Editing an antibody against a putative pterin-4-alpha-carbinolamine dehydratase

The target is a putative pterin-4-alpha-carbinolamine dehydratase from a Nitriliruptorales bacterium: MTDELNPDALHKALNELNGWSGTKDGIHKTYRFTDADLARAFVDRVSTLADQMNHHPDVSVDGGTVELLLVTHSAGGVTQKDLDLATRIDTGEAHGDANPDNPAAGRGDA

The starting antibody Fv, numbered sequentially along each chain, is: VH: EVQLVESGGGLVRPGRSLRLSCTVSGFGFRYFFPSWVRQAPGKGLEWISFITSKPNGGTKEYAASVKGRFTISRDDSKNIAYLQMNSLKTEDTAVYYCTRRKKSLLRRSLKYIMDVWGQGTTVTVSS VL: DIQMTQSPSSLSASVGDRVTITCRTSQDIGYGLAWYQQKPGKAPKLLIFDADTLQTGVPSRFSGSGSGTVFTLTISSLQPEDFAAYYCQQIVTVRATFGQGTRLEIK

Here is the predicted structure of the unmutated complex.
């Protein structure tokens, strides 16, 4: 409860994120890739980021389509950890390898 | 695409054991919630077990009809979910389906959808 | 566990008929209901989830409605391939429960 974002902070954060939507009970985004190899690479990168943060999304995969759902179950809702992970997924790490094509993040050159 | 293939069914006498496998093709098995649903001859569908992803704690749930006798498990390195069935009874005779339980946020609440199914494997428990 | 009761248990209909199948739940589940079609010898196939949302690839003659404790599946113009068993299932908890099924047969 105390780790949850208040409604105004969540609204502001969602407005600053590209393509994420939801409520205090969870935020989600769908990523559409032209082939399954690109979707696999994306899921692998998300998994690596999640392991580094010790904070994991719910991931659903169907062909080249990946849906991510972020919520902090121990806090009963969306927290700053969820927003931080969403941001890192969409921008990539500053000193790591560049994220390959990710069209659902607003940019992709596939 | 994601595909599920069950194996390990057969004819077995009451009191014996059998292990079913659900082999998942595609990627992302780490995040799947494999679930088992069975169907006795001429009867309806009965959910019997599921296991969450490892990031969700690997939590296992069982229907009362099989709790204590059946054990669900997963091997993420091989993309396989297992159902170990011990102390089998004639009423366990059924086609056993593996299915994926997709967790989605719909109309502001979490839903658990069985959106991908295998073709089933038949278990017959007969004396 | 949330109990699910379908009606009717079976019905006979002709190609072109409009049919409805009802699912009642033992407690309020909001919109958290799915419908499945199962043809003989085949695995169930998801038709509808969250009461009224068609799964990708499902023909538009299928529709779902309802909320709370009463839900319906409607087939607006029955086709030969629609003769099958139909099951409702609540999707609000991890401990899934299914209706007992409705067998739709050709008259």

All structures and binding outcomes here are computer predictions, not measurements.

The first trial makes heavy-chain F27V, R30N and R108K. F27 rests on the target's A39, R40, V43 and V61, R30 forms a salt bridge with D51 and a hydrogen bond to H56, and R108 touches T23. Swapping these in is predicted to leave a far weaker binder. No reliable pose emerges, though shrinking F27 and removing R30's charge could both cost grip on the target's helical surface.

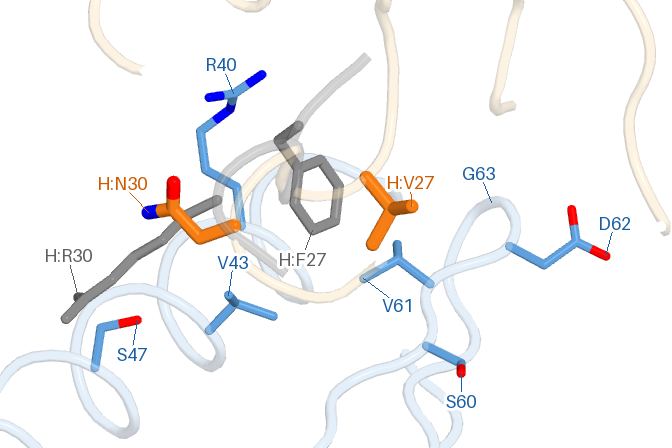
Heavy-chain F27V and R30N, laid onto the earlier pose near target R40, V43, S47 and V61, with old side chains gray, new ones orange and target residues blue. Only one of the repeated predictions is pictured each time, with dashes for its possible hydrogen bonds; some don't hold up in repeat predictions, and the text doesn't count them.

Next come heavy-chain G26H and L105A. The glycine grazes the target's R40, while the leucine lies against target G26, H28 and L69. The modelled variant badly underperforms the starting design and has no settled pose. Alanine may be too short to cover the leucine's patch, but the histidine could also be responsible.

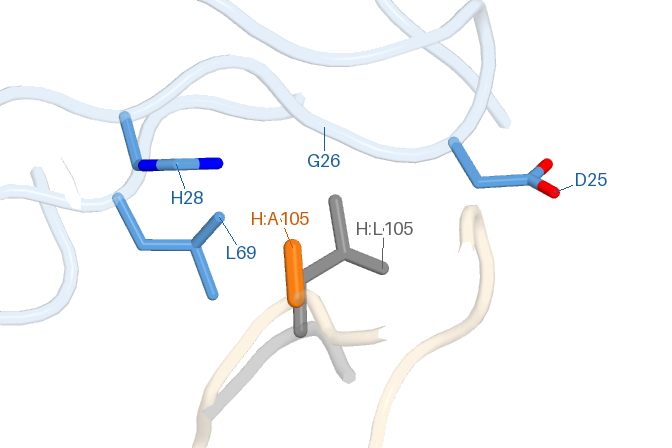
Heavy-chain L105A beside target G26, H28 and L69.

Heavy-chain F27N and L105R change the phenylalanine by target V43 and V61 and the leucine by target H28 and L69. Predicted affinity sinks far below the start. The complex is too uncertain to read, but polar side chains plausibly make poor substitutes at these two greasy contacts.

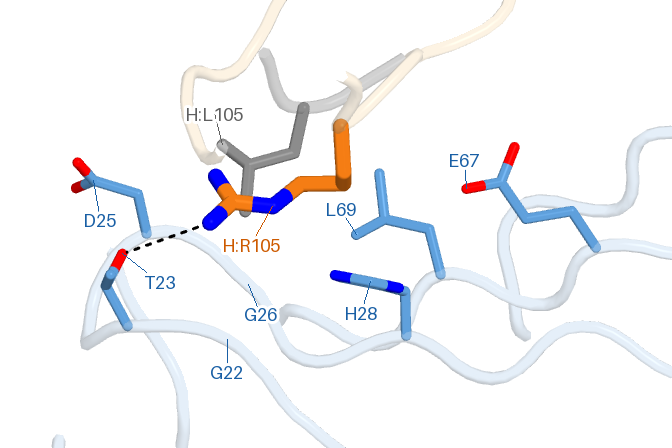
Heavy-chain L105R near target G22, H28 and L69.

The next trial makes heavy-chain K102R, K103R and S109R. K102 touches target S60 and pairs with E67. K103 pairs with D58, touches L69 and hydrogen-bonds to H73, while S109 has no stable partner. The swap should leave an about equally good binder, by prediction, and is not kept. R102 holds S60 but loses E67, R103 retains D58 and H73, and R109 finds nothing. Arginine seems an acceptable stand-in for lysine along these acidic strands.

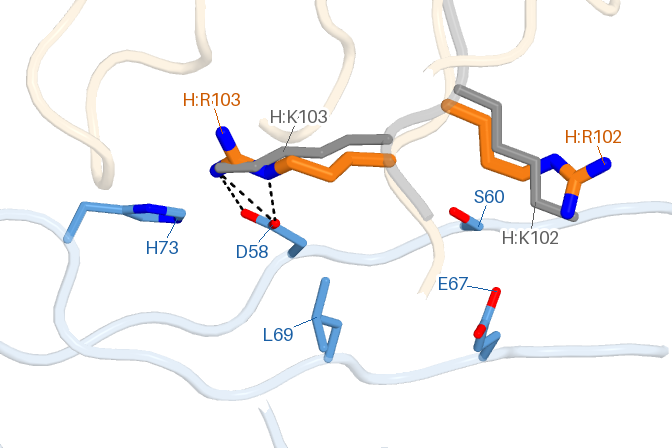
Heavy-chain K102R and K103R with target D58, S60, E67 and H73.

Heavy-chain K103R returns, now with N56K and Y112A. K103 and N56 both engage the target's D58, the latter through a hydrogen bond, and Y112 makes no lasting contact. This variant is predicted to outperform the start and becomes the best design so far. K56 forms a salt bridge with D58 and a hydrogen bond to the backbone of target H56. R103 keeps D58 and leans on H73, and A112 stays clear. Heavy-chain R100 also gains a salt bridge with D62, though heavy-chain D115 comes close to that same acid. Extra positive charge at D58 is a likely benefit, but no edit is tested alone.

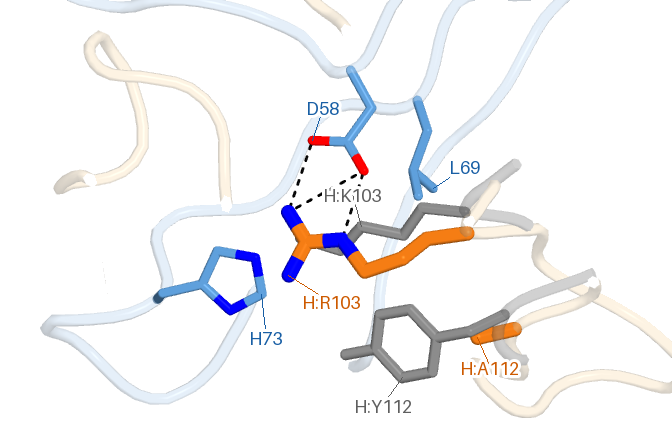
Heavy-chain K103R and Y112A, with target D58, L69 and H73.

On that design come heavy-chain F27W, P55R and R103Y. F27 covers target R40, V43 and V61, P55 rests on H56, and R103 pairs with D58. Computed affinity drops far below the best design so far, with no dependable pose. Tyrosine cannot replace the salt bridge, and the other two edits add bulk that may not fit.

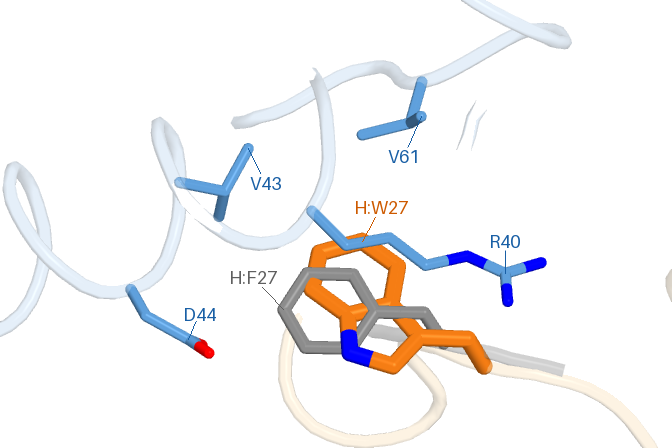
Heavy-chain F27W near target R40, V43, D44 and V61.

Heavy-chain R100H, L105P and R108N all fall in CDR-H3, the third binding loop. The old residues meet target D62, the G22 and H28 patch, and T23, respectively. Swapping them in is expected to give a much weaker binder, and the placement is unresolved. Histidine is mostly uncharged and proline restricts the backbone, so a lost charge pair or a distorted loop could be the cause.

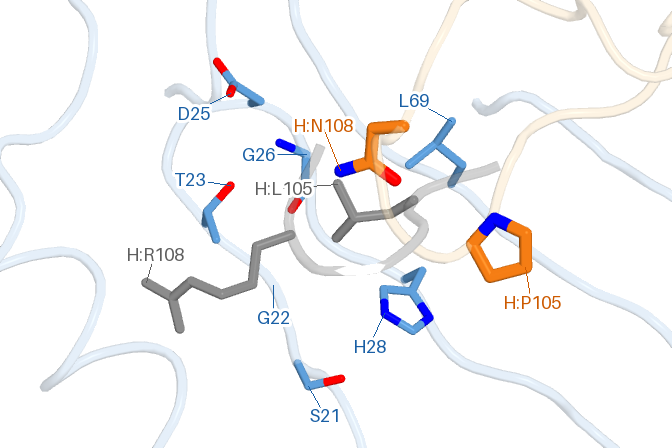
Heavy-chain L105P and R108N, laid onto the earlier pose near target G22, T23 and H28.

The same loop takes heavy-chain S104A and L110I. S104 has no regular partner, and L110 touches target L69. The variant outperforms the best design so far in the prediction, and both edits carry forward. A104 brushes L69, while I110 spans L69 and V71. Fuller nonpolar cover of this hydrophobic patch probably helps.

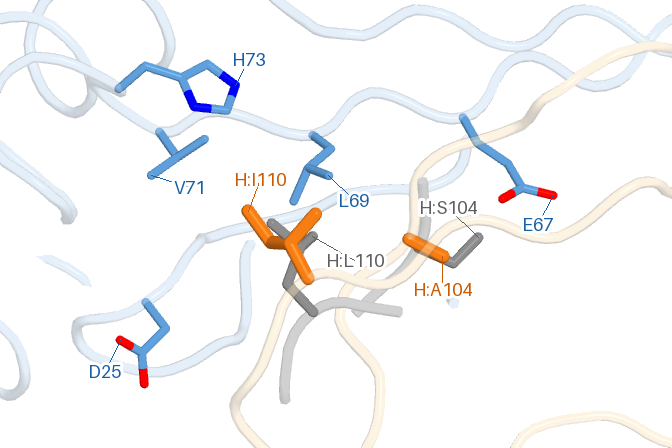
Heavy-chain S104A and L110I beside target L69 and V71.

Heavy-chain F27S and G28N change the ring lying on target A39, R40, V43 and V61, and a neighbor with no steady contact. Predicted affinity stays roughly level, so the design is unchanged. S27 touches V61 and hydrogen-bonds to its backbone, N28 takes over V43, and heavy-chain Y31 gains contact with target H56. The ring is apparently dispensable when other contacts compensate.

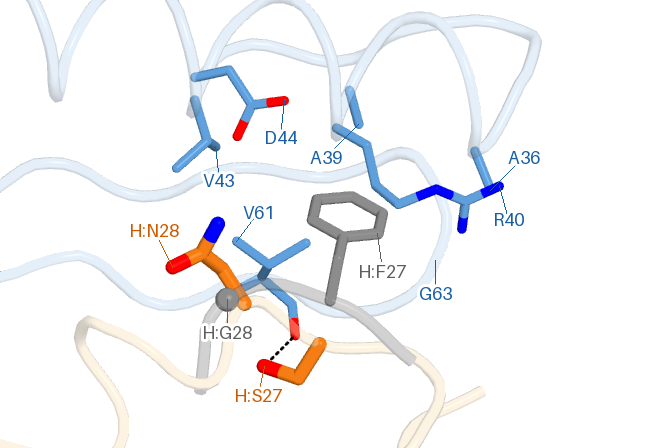
Heavy-chain F27S and G28N with target R40, V43 and V61.

Heavy-chain F27E alters that ring again, alongside P55Y at the proline on target H56. The swap is predicted to leave a weaker binder. Y55 still touches H56, but E27 keeps only R40 and sits near the acidic D44. Charge repulsion and the loss of cover on V43 and V61 are plausible costs.

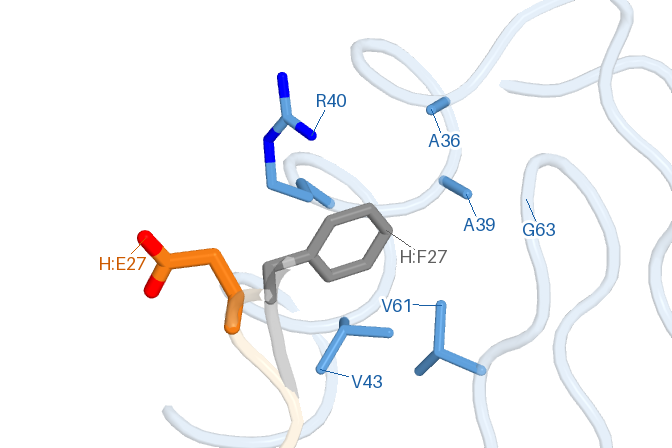
Heavy-chain F27E near target R40, V43 and V61.

Next are heavy-chain K102T and L105F. The lysine meets target S60 and E67, and the leucine now lies on G22, D25 and H28. The modelled variant falls well short of the best design so far. T102 keeps S60 without the salt bridge, while F105 spreads over target G22, T23, G26, H28 and L69. Broader contact evidently guarantees nothing. Since arginine at 102 was tolerated without the E67 pairing, the loss may concern length or positive charge more generally, or the bulkier ring at 105.

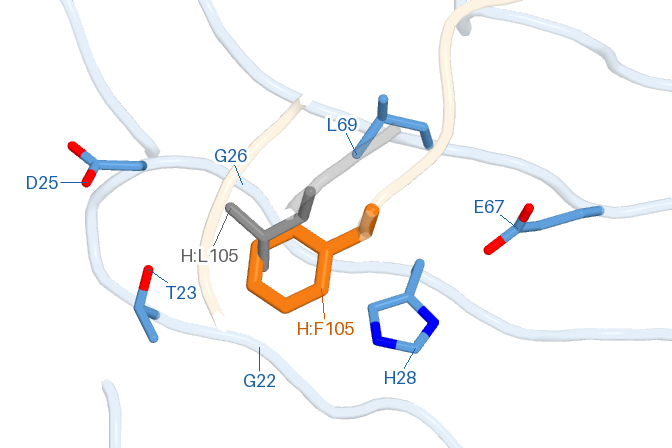
Heavy-chain L105F against target G22, T23, H28 and L69.

Heavy-chain F33W and K102S change a ring that just reaches target D58 and the lysine at S60 and E67. Expected affinity sinks far below the best design so far. W33 still only skims D58, and S102 loses steady contact altogether. This again suggests that 102 needs a long, positive side chain, although tryptophan may contribute to the drop.

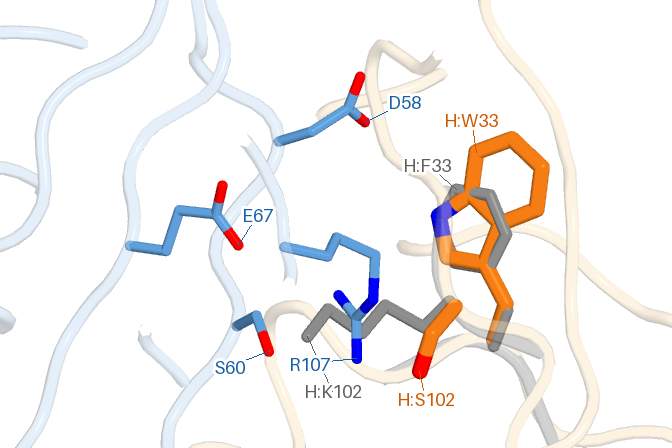
Heavy-chain F33W and K102S with target D58, S60 and E67.

Heavy-chain F33H comes paired with R108G. F33 has little contact with target D58, and R108 now only brushes T23 and D25. Swapping these in is predicted to give a stronger binder, which becomes the best design so far. H33 hydrogen-bonds to D58, and the backbone of G108 hydrogen-bonds to T23. Histidine offers a donor that phenylalanine lacks, and glycine may let the loop settle closer. Either could account for the gain.

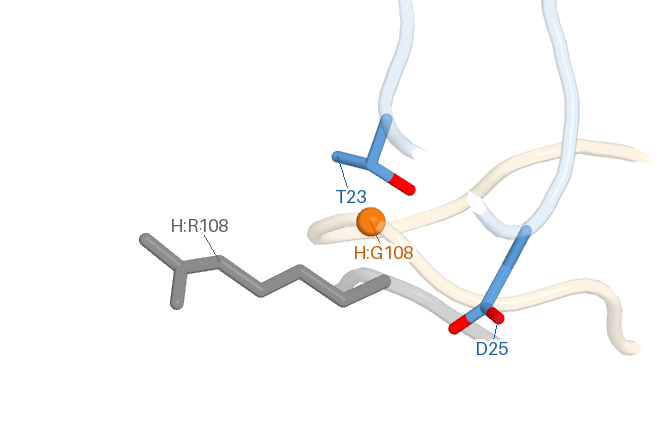
Heavy-chain R108G beside target T23 and D25.

Heavy-chain S109R and light-chain T53S alter residues with no consistent target contact. The variant is predicted to perform like the best design so far and is not adopted. R109 forms a salt bridge with target D25, while S53 stays out of contact. A charge pair on an exposed loop may barely repay the water it displaces.

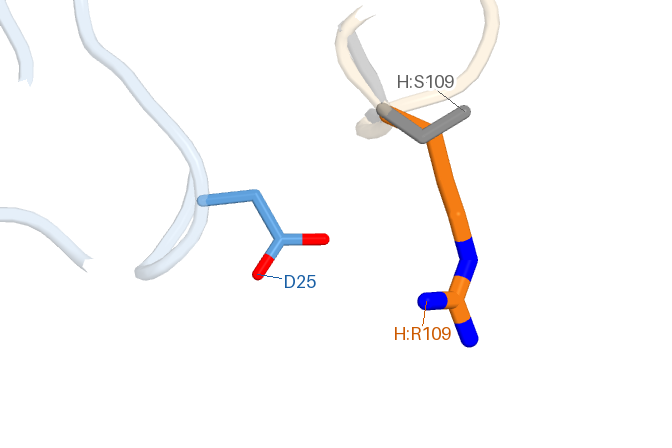
Heavy-chain S109R with target D25.

Heavy-chain Y31L and P55V arrive with light-chain T56V. Y31 lies on target V43, S47 and V59 and hydrogen-bonds to S47, P55 touches H56, and the light-chain threonine has no steady partner. Predicted affinity falls steeply, and no trustworthy pose remains. Losing the tyrosine's ring and hydroxyl is one candidate cause, and losing the proline's rigidity is another.

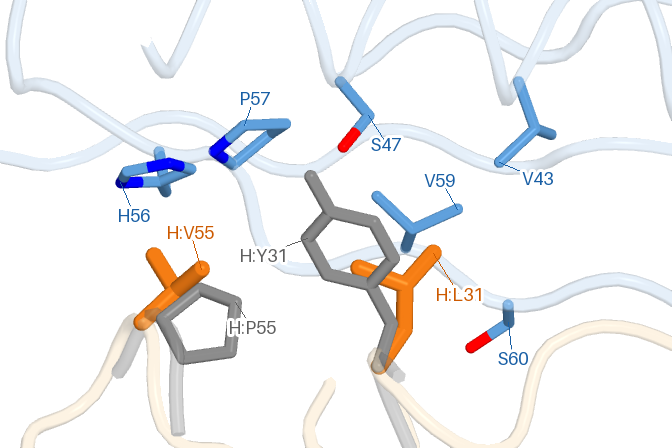
Heavy-chain Y31L and P55V, laid onto the earlier pose near target V43, S47, H56 and V59.

Heavy-chain Y31L is then combined with F27W. Both old rings touch target V43, with F27 also on R40 and V61, and Y31 on S47 and V59. The swap is expected to leave a weaker binder. W27 preserves the phenylalanine's contacts, but L31 holds only V59. Heavy-chain R30 also loses D51, and R100 loses its hydrogen bond to the V61 backbone. The missing tyrosine looks the likelier cause, though tryptophan could be shifting its neighbors.

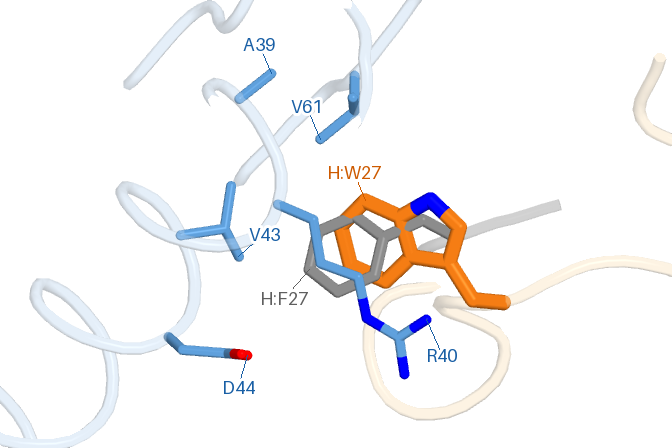
Heavy-chain F27W near target R40, V43 and V61.

The best design overall carries heavy-chain F33H, N56K, K103R, S104A, R108G, L110I and Y112A. It has a confidently modelled interface and is predicted to bind far better than the start: VH: EVQLVESGGGLVRPGRSLRLSCTVSGFGFRYFHPSWVRQAPGKGLEWISFITSKPKGGTKEYAASVKGRFTISRDDSKNIAYLQMNSLKTEDTAVYYCTRRKRALLRGSIKAIMDVWGQGTTVTVSS VL: DIQMTQSPSSLSASVGDRVTITCRTSQDIGYGLAWYQQKPGKAPKLLIFDADTLQTGVPSRFSGSGSGTVFTLTISSLQPEDFAAYYCQQIVTVRATFGQGTRLEIK

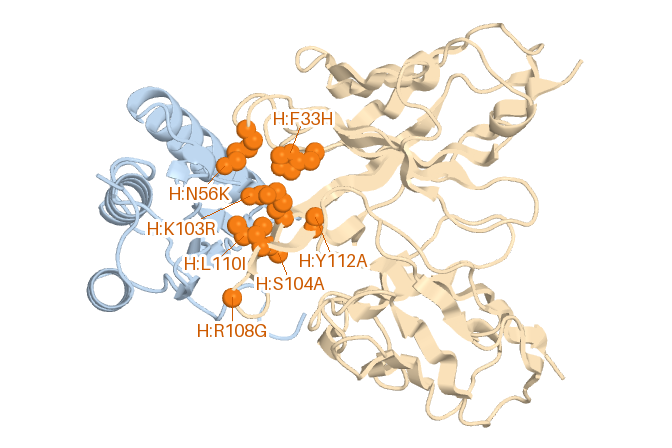
The final complex, with the target pale blue, the binder pale orange and the changed side chains as orange spheres.

The predictions favor a heavy chain that brings positive charge and hydrogen-bond donors to the target's acidic strands. Heavy-chain H33, K56 and R103 converge on target D58, R100 pairs with D62, and K102 reaches E67. Lysine or arginine seems to suit 102, whereas both variants with short, neutral residues there fare badly.

Along the target's helical surface, the predictions favor heavy-chain R30 against D51 and Y31 against V43, S47 and V59. Heavy-chain F27 suits V43 and V61, although serine can serve alongside N28. Toward the tip of CDR-H3, they favor leucine at 105 on target G22 and H28, glycine at 108 beside T23, and isoleucine at 110 over L69 and V71.

They argue against an acid at heavy-chain 27 and against replacing Y31, P55 or L105, while an added salt bridge to target D25 brings no evident gain. Because every trial combines edits, these preferences for individual positions remain inferences.